The binder covers a mostly helical surface of the Hpt protein from Desulfovibrionaceae. Leucine, isoleucine and aromatic side chains form a hydrophobic patch there, bordered by a pair of aspartates and by a polar serine and asparagine.

Target sequence: MGLKIVERIDKDLQVLIPGFMDITHKEIKDLEQALVLGDMSVAARIGHNIKGSALNYGFVHLGDIGRRIESSAAQNRHKKVQAELEMLKDYVDRVEVTFV

Starting binder: NKKLIRRIFRKMAKLLMGFSDEDKRVIKKAAGISPDDDDDDEEMSEEKQVKVLKALDTLDIKDKHVKLIIKKMKEAKKQLKKLN

The predicted pose of the binder on its target:
């Protein structure tokens, strides 16, 4: 049993969370493709979008992952972006949303 | 539950404004809201909420999160009409 990553989200946003997570899963698939193609410009854009949307909802840990993806991709650090993708996959497997 | 639905609608309207940092000025202009009326910590009026929804809907926004929020706001508005 691995450690849970807790996100505290405004309860009034609960109706949005399934769709938010669906979009995040799609972004993971798009990031995988960007890395296969070596497209760091696309990877940076995906990281930027994850950071902005996550922080807007209050997903603080996800936002930090997005920030690291954006920064690493902008510096053309392919192996670093790959490592952050694996952390992002691990995050979605372990995240627990608590409504406040 | 009318009060709860109104609160949720308000929260979604506020969330939408966060997604359009670059476009916030354009959205306020399209909705007829003063650009000087920056009240991130203040509750947005129902009139402003509706104007923001209409402005974003007409701007053909392609952002997936914006589209999701607009969809749910429309569903909430429909629910409010059923309760009247």
């Amino acid at each position: 049993m691995g450690l849970k990553i807790v996100e505290r989200i405004d309860k009034d946003l609960q109706v949005l969370i399934p769709g938010f997570m669906d979009i995040t899963h799609k972004e993971i698939k798009d990031l995988e493709q960007a890395l296969v193609l070596g497209d760091m410009s696309v990877a940076a854009r995906i990281g930027h979008n994850i950071k902005g949307s996550a922080l807007n909802y209050g997903f603080v840990h996800l936002g930090d992952i997005g920030r690291r993806i954006e920064s690493s991709a902008a510096q053309n650090r392919h192996k670093k972006v790959q490592a952050e993708l694996e952390m992002l996959k691990d995050y979605v497997d372990r995240v627990e949303v608590t409504f406040v | 539950n009318k009060k709860l639905i109104r609160r949720i609608f308000r929260k979604m309207a506020k969330l939408l404004m966060g997604f359009s940092d670059e476009d916030k000025r354009v959205i306020k202009k399209a909705a007829g809201i003063s650009p000087d009326d920056d009240d991130d910590d203040e509750e947005m009026s129902e009139e402003k909420q509706v104007k923001v929804l209409k402005a974003l809907d007409t701007l053909d926004i392609k952002d997936k999160h914006v589209k999701l929020i607009i969809k749910k706001m429309k569903e909430a508005k429909k629910q409010l009409k059923k309760l009247n």

On binder helix 1, Arg7 and Lys11 face the target's aspartates, while Leu15 and Phe19 rest against target Asn56 and Tyr57. Binder helix 4 covers the target from Val15 to Ile23. All structures and binding effects here are computed estimates, and none has been tested by experiment.

## Candidate 1

What does reversing a charge on helix 4 with K64E do?

Prediction: Stability stays about the same. Binder Glu64 touches target Ile23 as lysine did and removes a like-charge pairing with target Lys26, but binder Phe19 loses contact with target Tyr57. The starting design is retained.

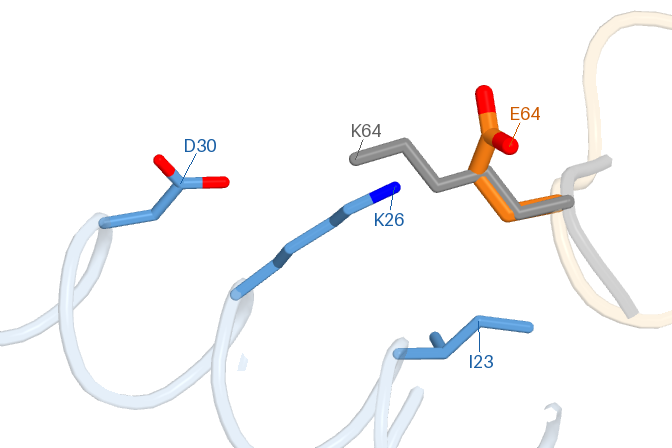
K64E near target Ile23, Lys26 and Asp30, with the old side chain gray, the new one orange and target residues blue. The close-ups each come from a single predicted structure, whose polar contacts are dashed; the discussion ignores those that don't recur across predictions.

## Candidate 2

How does R7M+I69A fare?

Prediction: The pair strongly destabilizes the complex, leaving no reliable pose. Binder Arg7 had formed a salt bridge with target Asp12, and binder Ile69 had covered target Leu16. Losing either could be responsible.

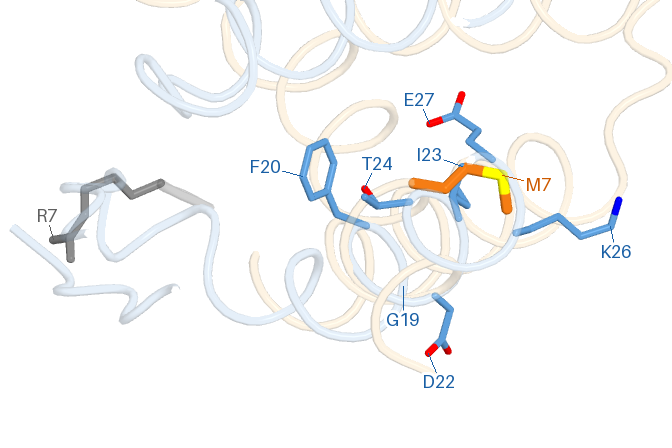
R7M, laid onto the earlier pose, with target residues including Phe20, Ile23 and Glu27.

## Candidate 3

What happens when G18K adds a side chain to helix 1?

Prediction: The change stabilizes the complex and is carried forward. Binder Gly18 only grazed target Asn56, whereas lysine lies against it. The added packing seems to outweigh a lost backbone hydrogen bond from binder Leu15 to that asparagine.

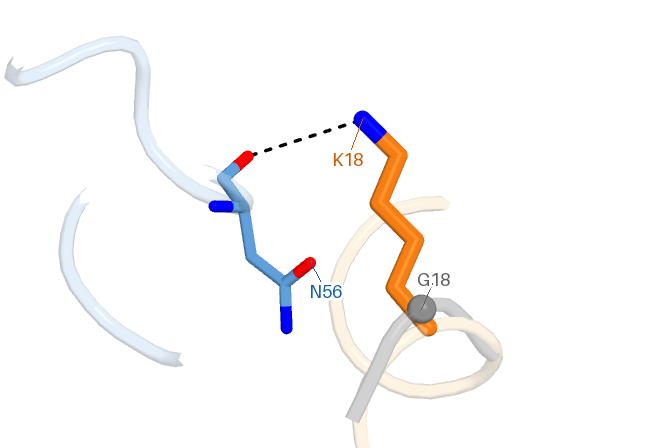
G18K beside target Asn56.

## Candidate 4

Does F19M+K64Y alter the balance?

Prediction: It makes little difference and is not kept. Binder Met19 covers target Ser53, Asn56 and Tyr57 as phenylalanine did, and binder Tyr64 still meets target Ile23. A flexible hydrophobic chain can apparently stand in for the Phe19 ring.

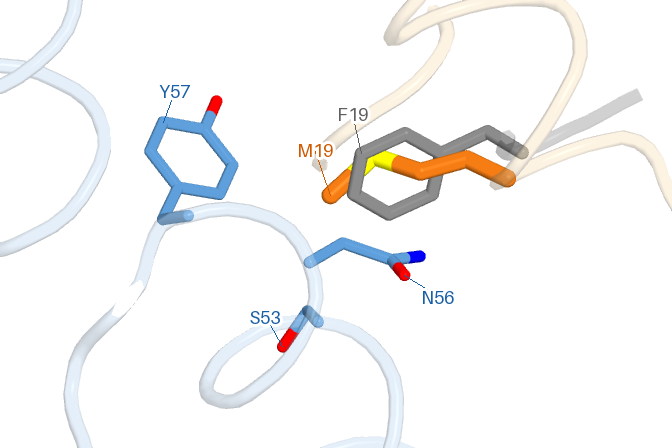
F19M with target Ser53, Asn56 and Tyr57.

## Candidate 5

What follows from R7A+L15G?

Prediction: The complex is greatly destabilized, and the binder cannot be placed with confidence. Alanine cannot form arginine's salt bridge to target Asp12, and glycine lacks the side chain that met target Leu13, Asn56 and Tyr57. This candidate cannot separate the two effects.

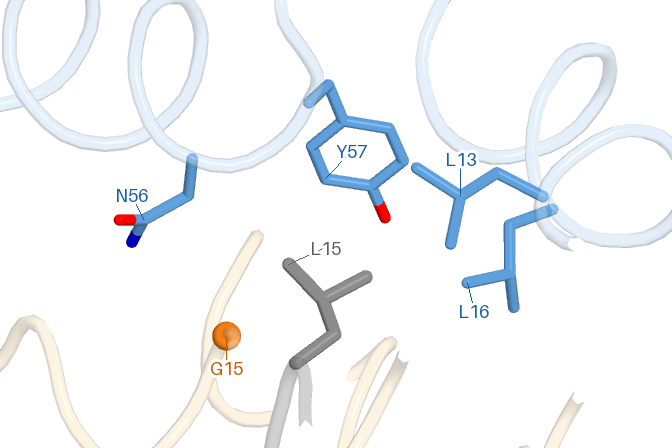
L15G with target Leu13, Leu16, Asn56 and Tyr57.

## Candidate 6

Where does D23L+K64P lead?

Prediction: Together the changes stabilize the complex, joining G18K in the best design so far. Binder position 23, on helix 2, has no lasting target contact before or after, and binder Pro64 keeps the contact with target Ile23. Binder Arg7 stops packing against target Asp12. These contacts do not explain the gain.

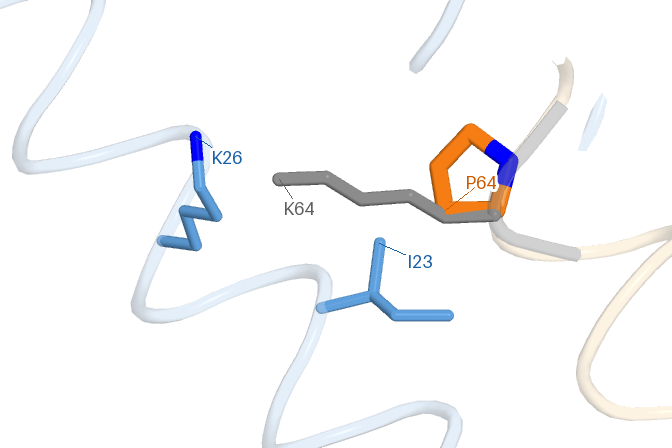
K64P near target Ile23 and Lys26.

## Candidate 7

What if two lysines are replaced, with K11H+K72M?

Prediction: This sharply destabilizes the complex, and the pose differs. Binder residue 11 trades salt bridges to target Asp10 and Asp12 for hydrogen bonds to Ser53 and Asn56. Binder residue 72 moves from target Val15 and Leu16 to Leu16 and Gly19. Mostly neutral histidine may release the acidic edge, though neither change is isolated.

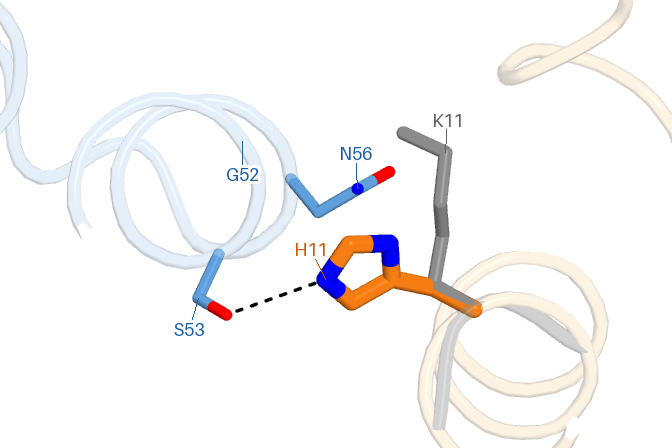
K11H with target Gly52, Ser53 and Asn56, the old binder laid onto the new pose.

## Candidate 8

How does K18L compare?

Prediction: The complex is about as stable, so binder Lys18 stays. Leucine preserves both the packing and the backbone hydrogen bond that lysine makes with target Asn56, suggesting that aliphatic bulk matters here more than charge.

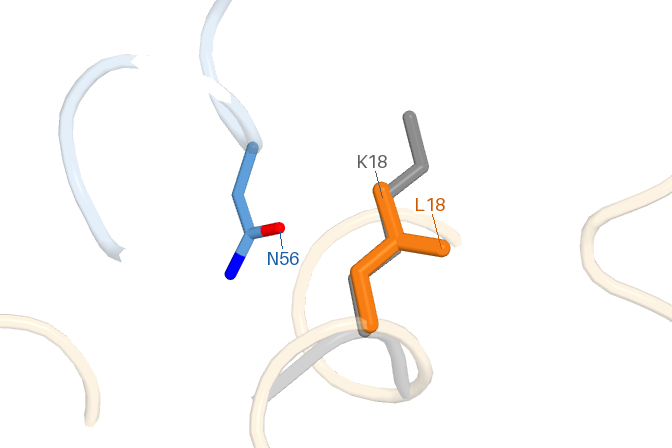
K18L beside target Asn56.

## Candidate 9

What does L15G do alone?

Prediction: It severely destabilizes the complex, and no dependable pose emerges even with binder Arg7 present. Glycine gives up leucine's packing against target Leu13, Asn56 and Tyr57, and its flexibility may also loosen helix 1.

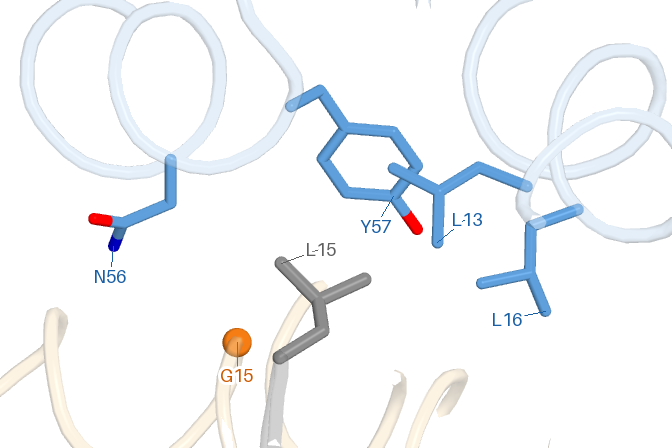
L15G facing target Leu13, Leu16, Asn56 and Tyr57.

## Candidate 10

How does the acidic edge respond to K11Y?

Prediction: A large destabilization follows. Binder Tyr11 hydrogen-bonds to target Asp10 and touches Asp12 and Leu13, but both salt bridges vanish, and binder Leu15 loses target Leu13. Neutral contacts appear to be a poor substitute for positive charge.

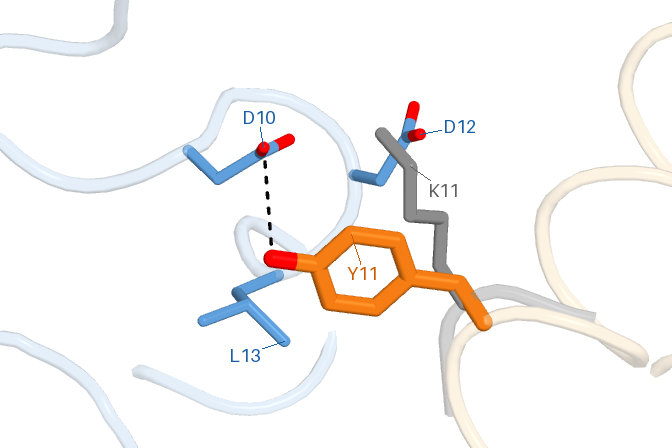
K11Y with target Asp10, Asp12 and Leu13.

## Candidate 11

What comes of I8W+L15Q?

Prediction: Stability is essentially unchanged, and the pair is set aside. Binder Gln15 keeps target Leu13 and hydrogen-bonds to the Asn56 backbone, but no longer packs against Asn56 or Tyr57. Binder Trp8 still touches target Asp12, adding a hydrogen bond to its backbone and contact with target Val15. The gains may offset the losses.

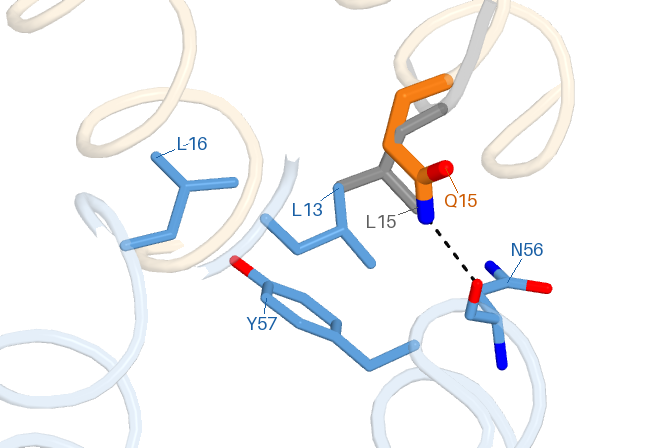
L15Q with target Leu13, Leu16, Asn56 and Tyr57.

## Candidate 12

What is the effect of R7F+H65W?

Prediction: The complex is heavily destabilized. Binder Phe7 gives up the salt bridge to target Asp12. Binder Trp65 gains target Ala54, Phe59 and Leu62 but loses histidine's hydrogen bond to Ser53, while binder Lys11 loses its bridge to target Asp10. Broader packing apparently fails to repay these polar losses.

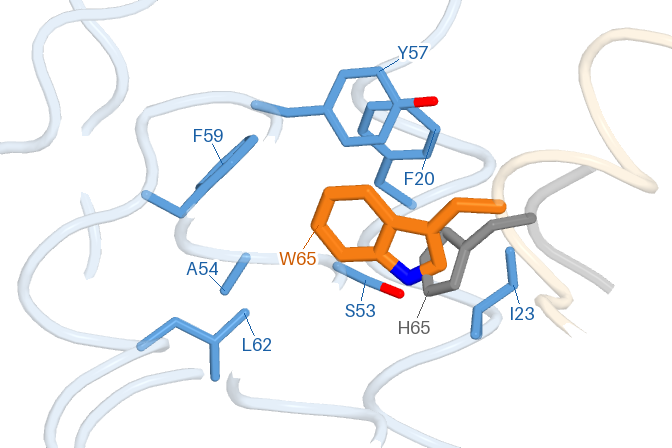
H65W among target Phe20, Ile23, Ser53, Ala54, Tyr57, Phe59 and Leu62.

## Candidate 13

How does an aromatic ring fare in K18Y?

Prediction: It strongly destabilizes the complex. Binder Tyr18 touches target Gly52 as well as Asn56, but the backbone hydrogen bond to Asn56 disappears. The rigid ring may fit less readily than lysine or leucine.

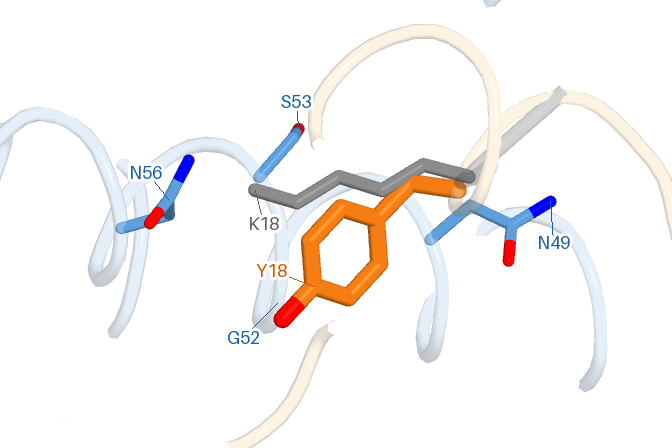
K18Y with target Asn49, Gly52, Ser53 and Asn56, the old binder laid onto the new pose.

## Candidate 14

What happens with R7Y+K11R?

Prediction: The pair destabilizes the complex. Binder Tyr7 makes no lasting contact, and binder Arg11 bridges only to target Asp10. Target Asp12 thus loses both its salt bridges, a plausible cause, along with its contact to binder Ile8.

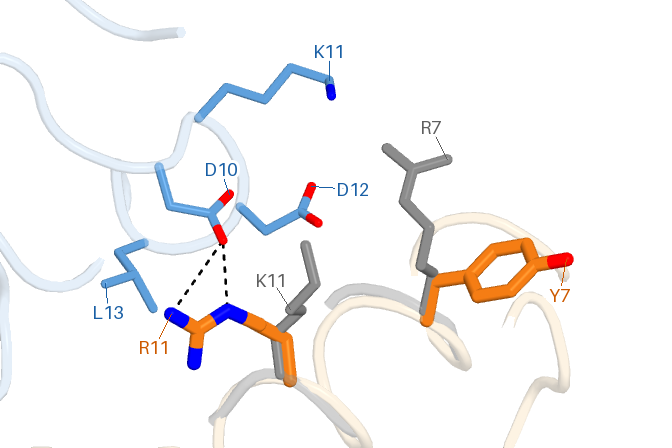
R7Y+K11R with target Asp10, Lys11, Asp12 and Leu13.

## Candidate 15

And K11R by itself?

Prediction: Stability holds roughly level, and lysine is retained. Binder Arg11 again bridges only to target Asp10 while touching Asp12 and Leu13, but binder Arg7 remains to pair with Asp12. This points to R7Y as the liability in the previous candidate, at least alongside K11R.

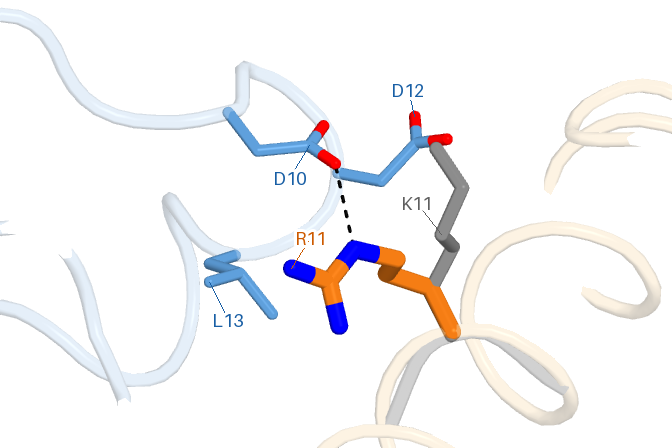
K11R with target Asp10, Asp12 and Leu13.

## Candidate 16

What does K11H+F19A bring?

Prediction: It greatly destabilizes the complex and shifts the pose. Binder His11 leaves the aspartates for target Asn49 and Ser53, while binder Ala19 loses phenylalanine's hold on target Ser53, Asn56 and Tyr57. Both losses could help displace helix 1.

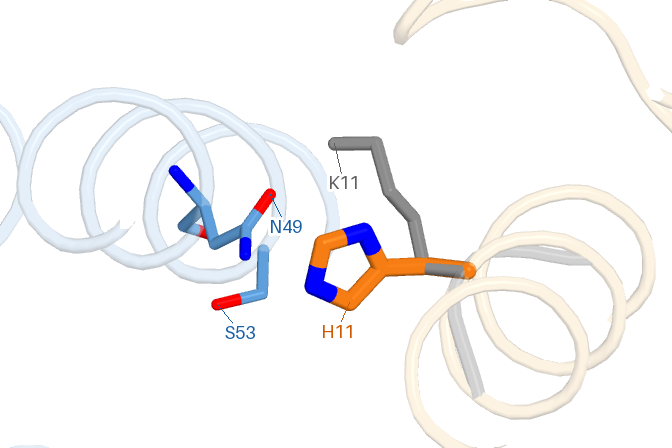
K11H with target Asn49 and Ser53, the old binder laid onto the new pose.

## Candidate 17

How does I69R on helix 4 turn out?

Prediction: The complex is sharply destabilized. Binder residue 69 leaves target Leu16 for Ile23, a salt bridge with Glu27 and a hydrogen bond with Ser53. The pose shifts, and binder Phe19 loses target Ser53 and Asn56. Satisfying the new charge seems to cost packing elsewhere.

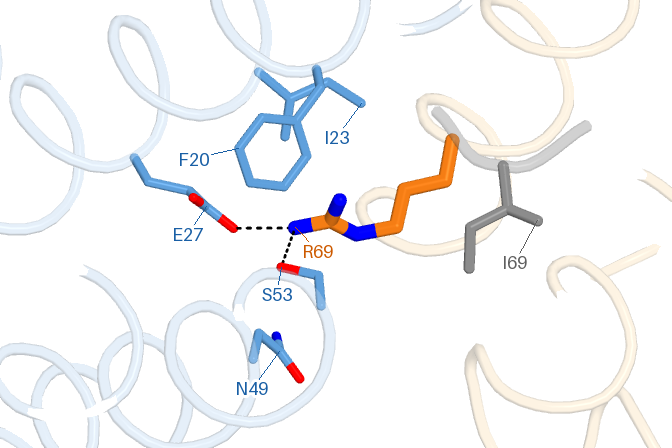
I69R with target Phe20, Ile23, Glu27, Asn49 and Ser53, the old binder laid onto the new pose.

## Candidate 18

What results from R7Q+H65A?

Prediction: The pair severely destabilizes the complex, which adopts another pose. Neither new residue holds a target contact. Binder Arg7 had paired with target Asp12, and binder His65 had touched target Phe20, Ile23 and Tyr57 while hydrogen-bonding to Ser53. Either loss may contribute.

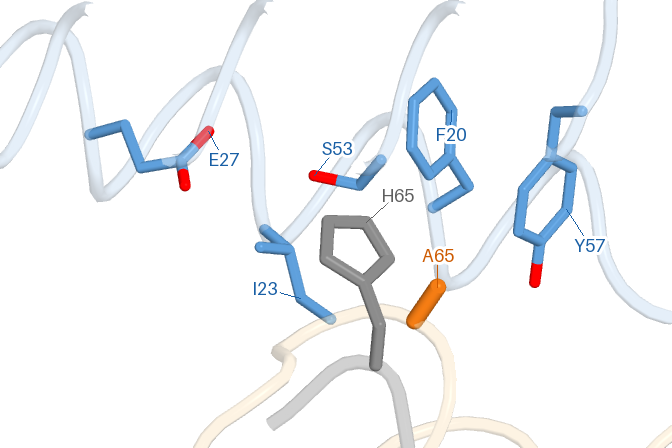
H65A with target Phe20, Ile23, Glu27, Ser53 and Tyr57.

## Candidate 19

What difference does P64E make?

Prediction: Stability is about equal, so binder Pro64 stays. Glutamate meets target Ile23 as proline, lysine and tyrosine do, suggesting an undemanding contact.

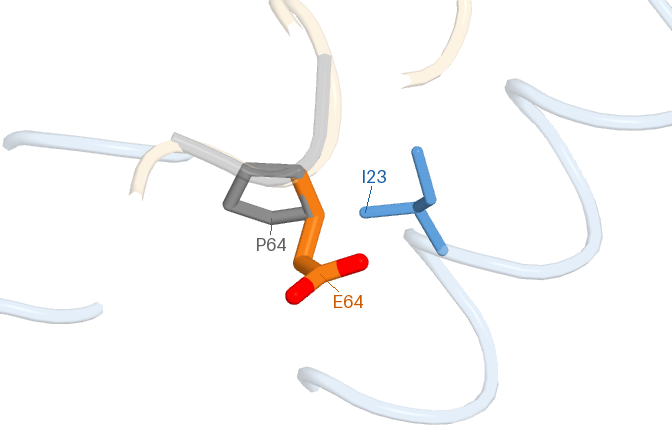
P64E beside target Ile23.

## The resulting design

The best design overall is candidate 6, carrying G18K+D23L+K64P. Together these changes are predicted to stabilize the complex greatly relative to the start, with a confidently modeled interface.

Final binder: NKKLIRRIFRKMAKLLMKFSDELKRVIKKAAGISPDDDDDDEEMSEEKQVKVLKALDTLDIKDPHVKLIIKKMKEAKKQLKKLN

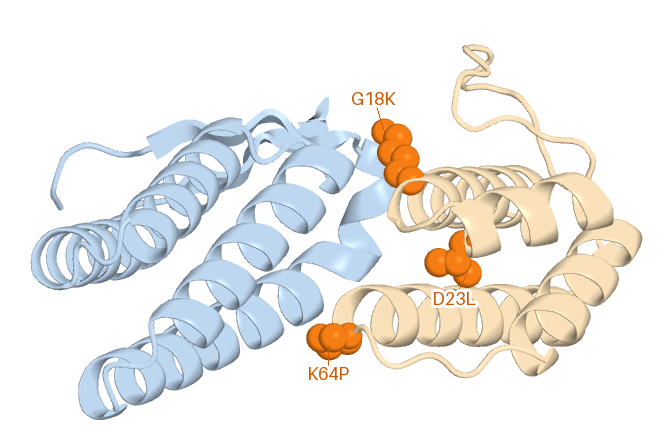
The final complex, with the target pale blue, the binder pale orange and side chains that differ from the start as orange spheres.

## What this target wants

The predictions favor positive charge opposite target Asp10 and Asp12: lysine or arginine at binder position 11, and probably arginine at 7, although that position is never changed alone. Around target Asn56 and Tyr57, they favor binder Leu15, lysine or leucine at 18, and phenylalanine or methionine at 19. Glutamine at 15 is tolerated alongside binder Trp8.

On helix 4, they favor hydrophobic Ile69 against target Leu16 and, judging from paired changes, His65 for its packing and hydrogen bond to target Ser53. Binder position 64 accepts varied side chains.

The predictions argue against glycine at binder position 15, tyrosine at 18, arginine at 69 and uncharged residues at 11. Extra contacts tend not to pay when they come at the expense of the existing salt bridges, hydrogen bonds or pose.